Side-chain substitutions in a minibinder for phosphoglycolate phosphatase

This site on phosphoglycolate phosphatase poses a mixed chemical problem. Acidic and basic side chains lie among hydrophobic ones, across helices, strands and loops, and a 93-residue helical binder must accommodate them all on one face. Every structure here is modelled, and each gain, loss or tie in binding is computed rather than measured.

Target sequence: MYTTYLFDLDGTLTDPKEGIVNSVLYALKKVGIEELHISELDSFIGPPIQQSFVERYNMNEGEVERAVFYFREYLKQRGLLENNIYEGIPILLKQLKDTGNRLFIATSKPTIFAEQVIEYFQLTNYFEDIIGSNLDGTRIKKEEIIAHILQTNEELNKEEIVMIGDRKHDIIGANQNGIASIGVLYGYGSETELTEVGATHIAIDVKELHHLCLENSLIKK

Starting binder sequence: MTEDERLRAELLEVARELAAEGNEHFPRFYEEVAVFGKDAPAELLYRGYERMVLLASRRAARSGSSIGSRRAQELIAEIREIAERLVRLARAR

Here is the predicted structure of the unmutated complex.
């Protein structure tokens, strides 16, 4: 039973595919890489962007730094708004907030970029805080982001906190901080990836996520 | 330098001074202005100010404190005025 809800952003609240893929393609062009298999770039949605550049293109630190610079250049110009909200999410957030629950964003996206996305969709009022990574590349792992929320909100009861996300790193980050998790299947992770790392609950779609949240809410009206 | 560019430079300077005050949302606003403030539409900068005040106020309320010192409150008022002028200037064009 929960009183506090931590949400991943990309692949959980919003579908950033267009913006992320376009930002990656822009960065690759700037650093002289031609990507021939654009459909494989979905793998960039969720994990820290630095890790994705290393994994797919074997970039060293200097190459990653330059690619990330151009990736962010496109993001701040266009990519953050090449984005869509999943149907039903605003209703879920409103109902959780109206019943007195505490809501946070916990994302690998840099905080100031996540704030822009949430503002664009007019959702800022629902969240007590929006916590992402630092622009300098620190605090990029989900477990560090969740730990920051817990450390700056020490009055929260861990047994009443749930992390909601679509990728395995959301579940792993929750487990490492001793909190529950809901793996969602409508984003970019597989059911296998979420269940193998021990998701507490699985939700097939936003409708089922909404039911799970209401059923497991501890707060009485 | 246009009036718009001058106001955006002033916004950055005031935000930098506010970032030294004791609420974690102040340096986030400064970073937002530093990254976006040259090119963002004026209305998005105004909403950034509103978001900073909202989140900083929620943080302070949870701690049983004010949003910040008297100096911080003066700087926030300056930021509001600059952001409002940017919006008016943008709408007049």

Variant 1. L54T and R58I alter the binder's helix 3. L54 packs against target N125, while R58 hydrogen-bonds to the backbone of target N125 and F127, near the like-charged K97. Carrying both, the binder is predicted to fall far short of the starting design. No reliable bound arrangement emerges. Isoleucine cannot replace arginine's side-chain hydrogen bonds and threonine offers less packing surface, so either could be responsible.

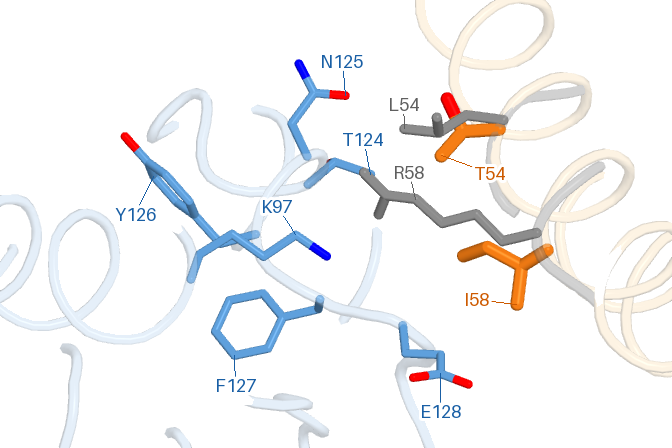
R58I and L54T laid onto the earlier pose near target K97, N125 and F127, with old side chains gray, new ones orange and target residues blue. Only one of the repeated predictions is pictured each time, with dashes for its possible hydrogen bonds; some don't hold up in repeat predictions, and the text doesn't count them.

Variant 2. E31L replaces a helix 2 glutamate resting on target I112 and L135, and R58Q replaces the arginine bonded to the target backbone. The predicted grip is looser than the starting design's. L31 keeps the same packing partners, but Q58 only grazes target N125, F127 and E128. Glutamine may be too short to make the backbone bonds, though the pairing leaves this uncertain.

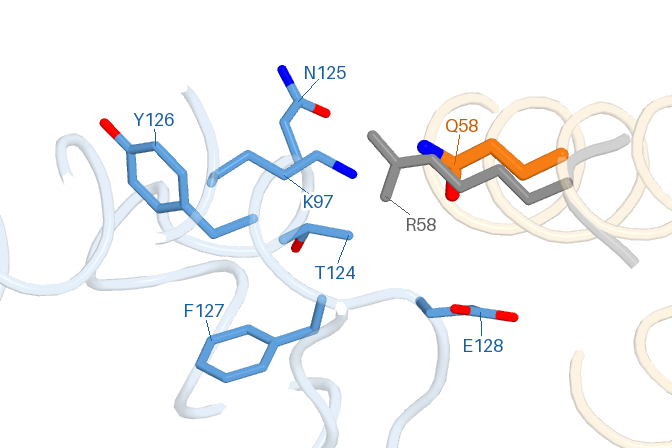
R58Q beside target N125, F127 and E128.

Variant 3. R28Y and R62S exchange two charged binder residues. R28 packs on target T111, forms salt bridges with E115 and D129, and hydrogen-bonds to the I130 backbone. R62 pairs with target E128 and E155 and bonds to N153, close to the positive R102. With both installed, the binder is expected to be far inferior. Its placement becomes uncertain, plausibly because neither replacement can form salt bridges.

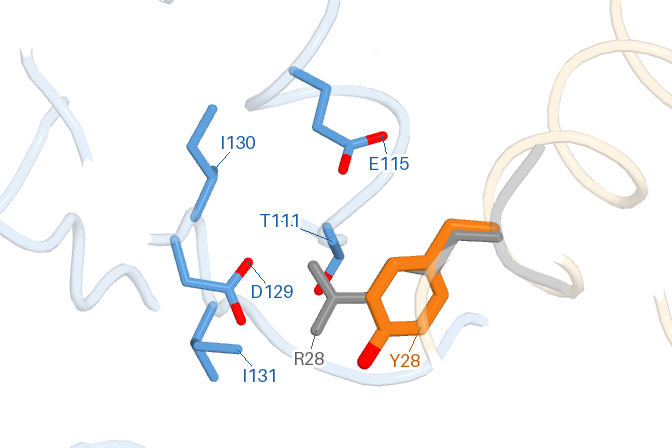
R28Y laid onto the earlier pose near target E115, D129 and I130.

Variant 4. E31R reverses the charge beside target I112 and L135. F36V shrinks a binder side chain that packs against target K76, L80, I112, F113 and Q116. Introduce the pair and predicted binding declines steeply. The complex cannot be modelled with confidence. Valine probably covers too little of that patch, but the charge reversal may also contribute.

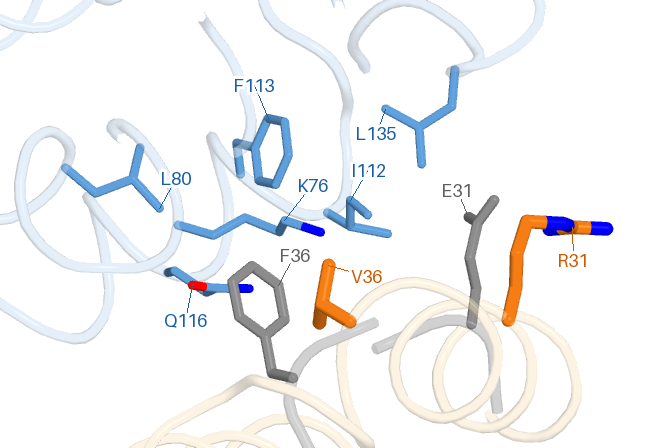
F36V and E31R with target K76, L80, I112, F113, Q116 and L135.

Variant 5. R28F replaces the arginine bridging target E115 and D129, and F36L replaces the ring lying against target F113 and its neighbours. The computed verdict is a much worse binder, with no dependable docking. Both replacements are hydrophobic, but phenylalanine cannot pair with carboxylates and leucine lacks a flat aromatic face. Their effects cannot be separated here.

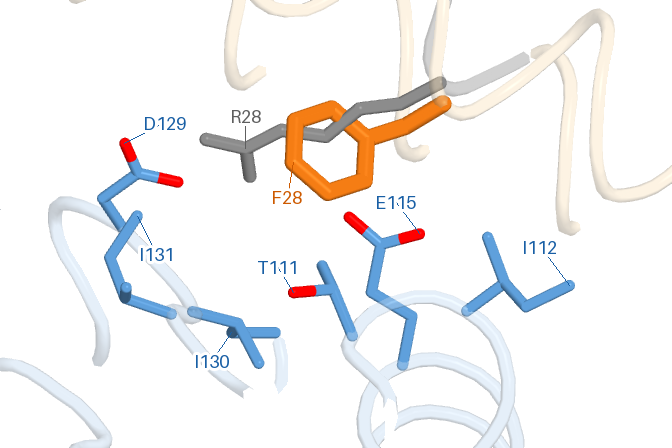
R28F laid onto the earlier pose near target T111, E115 and D129.

Variant 6. F36W enlarges the ring on the target's K76 and F113 patch, while R58S shortens the side chain reaching the N125 and F127 backbone. This binder is predicted to underperform the starting design by a wide margin. It settles into no convincing position. Tryptophan may crowd the patch, serine may fall short of the backbone, or both.

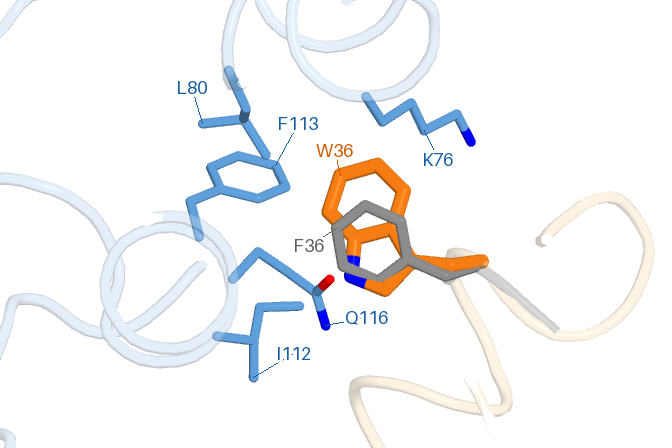
F36W laid onto the earlier pose near target K76, L80, F113 and Q116.

Variant 7. L54Y and R58Y put tyrosines where the binder packs on target N125 and bonds to the nearby backbone. The modelled grip is far looser, and no trustworthy complex results. Two rigid rings may fit poorly where leucine and a flexible arginine sat. The starting design remains the best design so far.

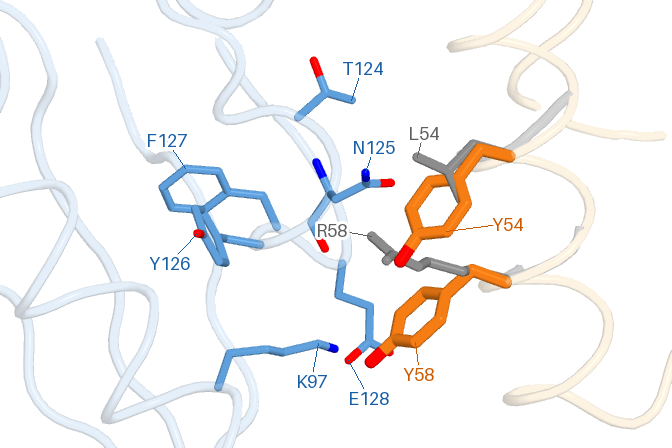
R58Y and L54Y laid onto the earlier pose near target K97, N125 and F127.

Variant 8. E32F replaces a binder glutamate that hydrogen-bonds to target Q116 but lies close to the negative E115. With E32F installed, the binder is predicted to be far superior, and it becomes the best design so far. F32 only brushes target I112 and Q116, and binder F36 loses its packing on L80. With so little new contact, relief of charge repulsion is the likelier explanation.

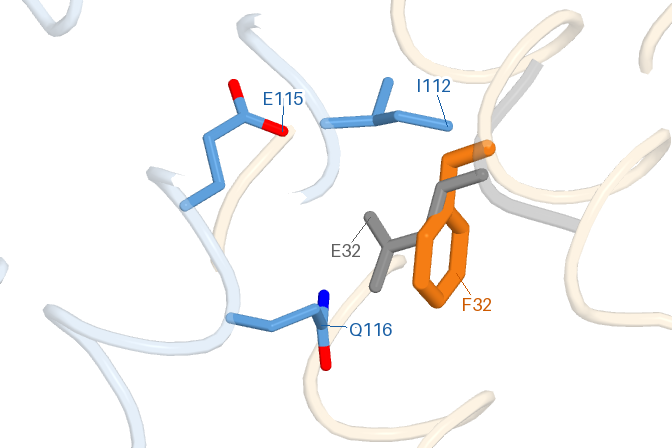
E32F beside target I112, E115 and Q116.

Variant 9. R28Q, added to the E32F design, changes the binder residue that pairs with target E115 and D129 and bonds to the I130 backbone. Introduce it and computed binding drops sharply. Q28 merely skims target T111, I112, E115 and R139. Elsewhere, binder E31 loses its packing on I112 and R58 loses its hold on N125. This single substitution suggests that arginine's charge and reach anchor the wider interface, consistent with variants 3 and 5.

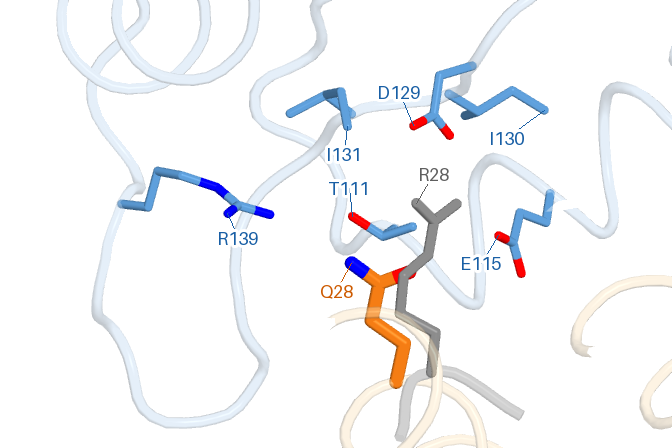
R28Q among target T111, E115, D129, I130 and R139.

Variant 10. F32W enlarges the ring lightly touching target I112 and Q116, and R59A removes a hydrogen bond to the target's T152 backbone. The prediction is a much worse binder than the E32F design. W32 packs on both neighbours and bonds to Q116, and binder F36 regains L80, but A59 makes no lasting contact. Binder V35 loses a backbone hydrogen bond to K76, while R58 and R62 lose packing on N125 and E128. Local gains seem outweighed by losses across the face, with neither substitution isolated.

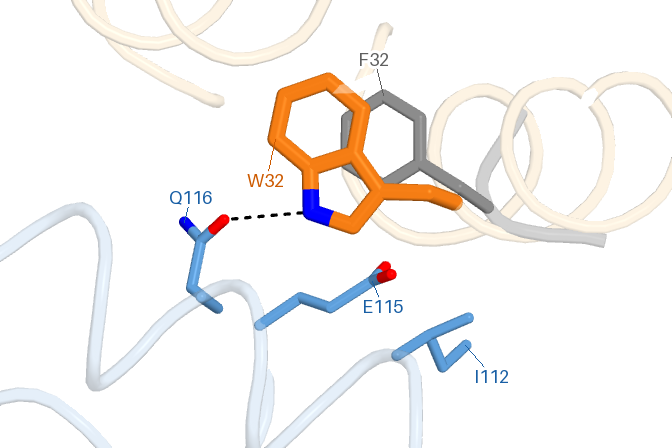
F32W beside target I112, E115 and Q116.

Variant 11. L44Q and L55M change two lightly engaged helix 3 leucines, the first near target Q116 and the second near E115 and F127 to D129. Carrying both, the binder is predicted to outperform the E32F design, and it becomes the best design so far. Q44 hydrogen-bonds to Q116, M55 remains in slight contact, and binder F36 packs on L80 again. The new amide pairing is a plausible reason, although methionine may share the credit.

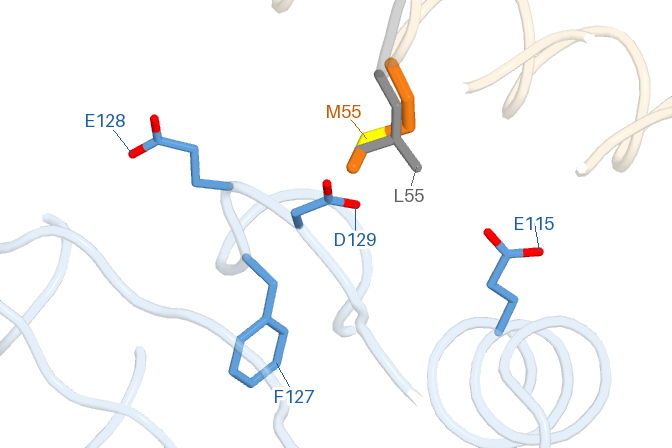
L55M near target E115, F127, E128 and D129.

Variant 12. R62Q neutralizes the binder arginine that pairs with target E128 and E155, bonds to N153 and sits near R102. The predicted grip is about as tight as before, so R62 stays. Q62 packs on E128 and hydrogen-bonds to it. That bond, with less repulsion from R102, may offset the lost salt bridges.

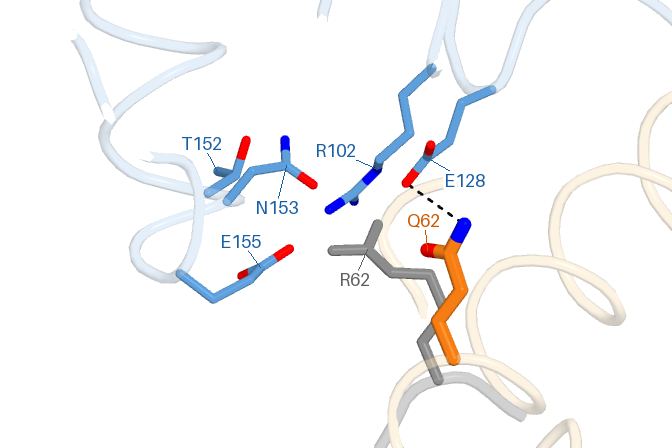
R62Q among target R102, E128, N153 and E155.

Variant 13. F36S removes the binder ring now packing on target K76, L80, F113 and Q116. With serine installed, the binder is expected to be inferior to variant 11. S36 makes no sustained contact, so lost hydrophobic packing is the likely cost. Phenylalanine is retained.

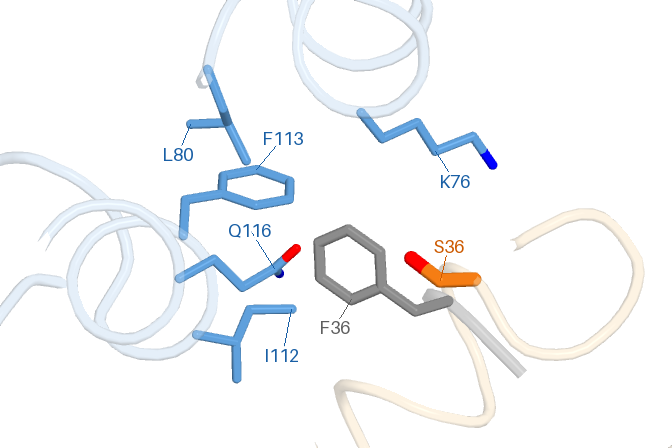
F36S facing target K76, L80, F113 and Q116.

Variant 14. P27Q replaces a helix 2 proline with no stable target contact, and M55F replaces the methionine grazing target F127, E128 and D129. Introduce both and predicted binding improves, giving a new best design so far. Q27 also stays clear of the target, whereas F55 packs on T124, E128, D129 and I130. Binder E24 gains a hydrogen bond to H148 and binder H25 engages D129, while F32, F36 and R62 lose packing on Q116, L80 and E128, respectively. The ring probably fills space better, but removing proline could also reposition helix 2.

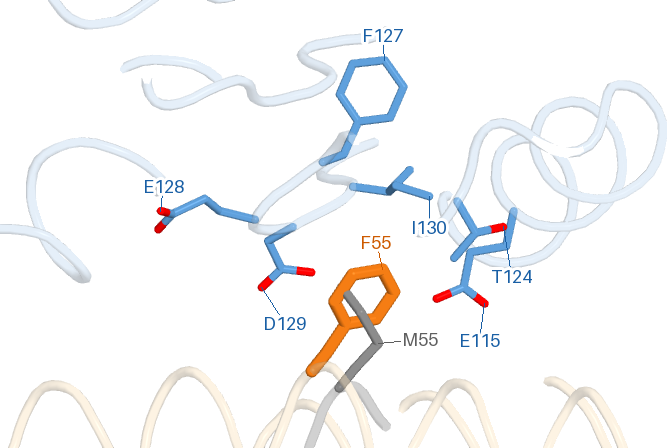
M55F beside target T124, E128, D129 and I130.

Variant 15. E24F replaces the binder glutamate bonded to target H148 and close to the like-charged D129. F55M withdraws the ring from target T124 and E128 to I130. The computed result is a far worse binder than variant 14. Both new side chains touch the target only faintly. Binder H25 loses D129 and R51 loses T124, although R59 regains its T152 backbone bond. Any relief of repulsion appears too small to repay the lost packing and hydrogen bonds.

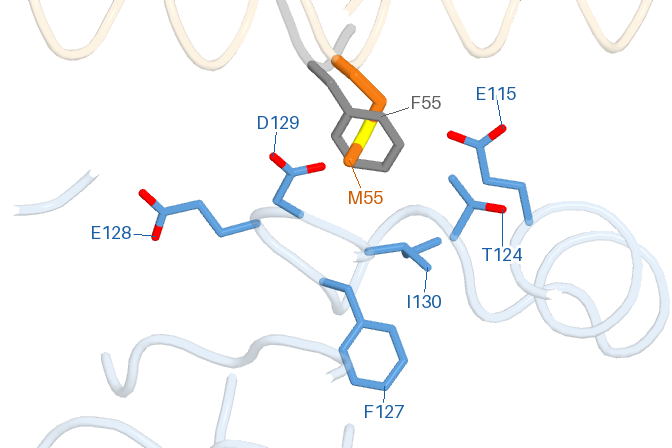
F55M near target T124, F127, E128, D129 and I130.

Variant 16. E31M changes a binder glutamate that now only brushes target I112 and L135. This binder is predicted to roughly match variant 14, so the substitution is not kept. M31 touches the same residues just as lightly, suggesting that this position contributes little here.

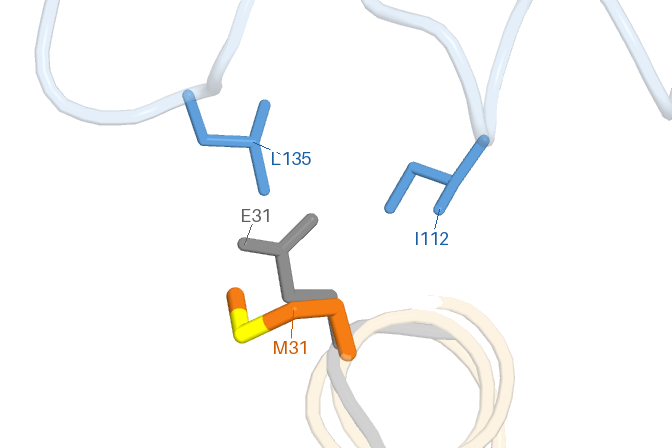
E31M beside target I112 and L135.

The overall best is variant 14, which differs from the start by P27Q, E32F, L44Q and L55F. It is predicted to bind far better than the starting design, with a confidently modelled interface.

Final binder sequence: MTEDERLRAELLEVARELAAEGNEHFQRFYEFVAVFGKDAPAEQLYRGYERMVLFASRRAARSGSSIGSRRAQELIAEIREIAERLVRLARAR

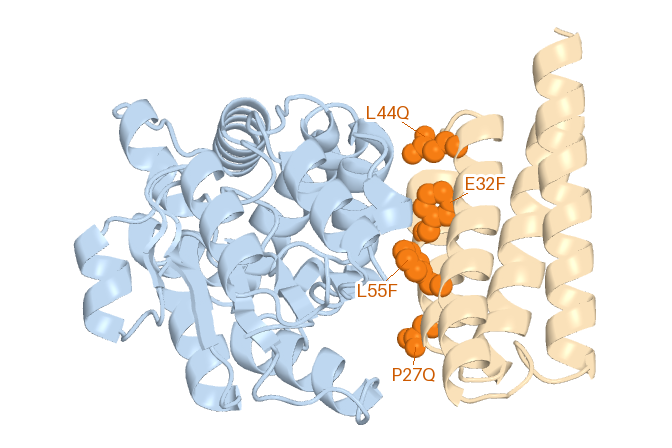
The final complex, with the target pale blue, the binder pale orange and side chains that differ from the start as orange spheres.

The predictions favor a binder that meets this target's acids with arginines and covers the neighbouring patches with phenylalanines. The clearest evidence supports binder R28 at target E115 and D129, F36 against K76, F113 and Q116, and an uncharged residue at position 32, where phenylalanine serves. Binder R47, R51 and R59 add salt bridges to E119, E115 and D129 in the final model, and V35 packs beside F36.

Paired substitutions lend weaker support to an amide at binder position 44 for target Q116, a phenylalanine at 55 over the D129 strand, and a long hydrogen-bond donor at 58 for the N125 and F127 backbone. Binder E24 and H25 add bonds to H148 and D129. Position 31 tolerates methionine and position 62 tolerates glutamine. The predictions argue against placing an acid at 32 beside target E115, neutralizing R28 or stripping the ring from position 36, and they give reason for caution in replacing R58.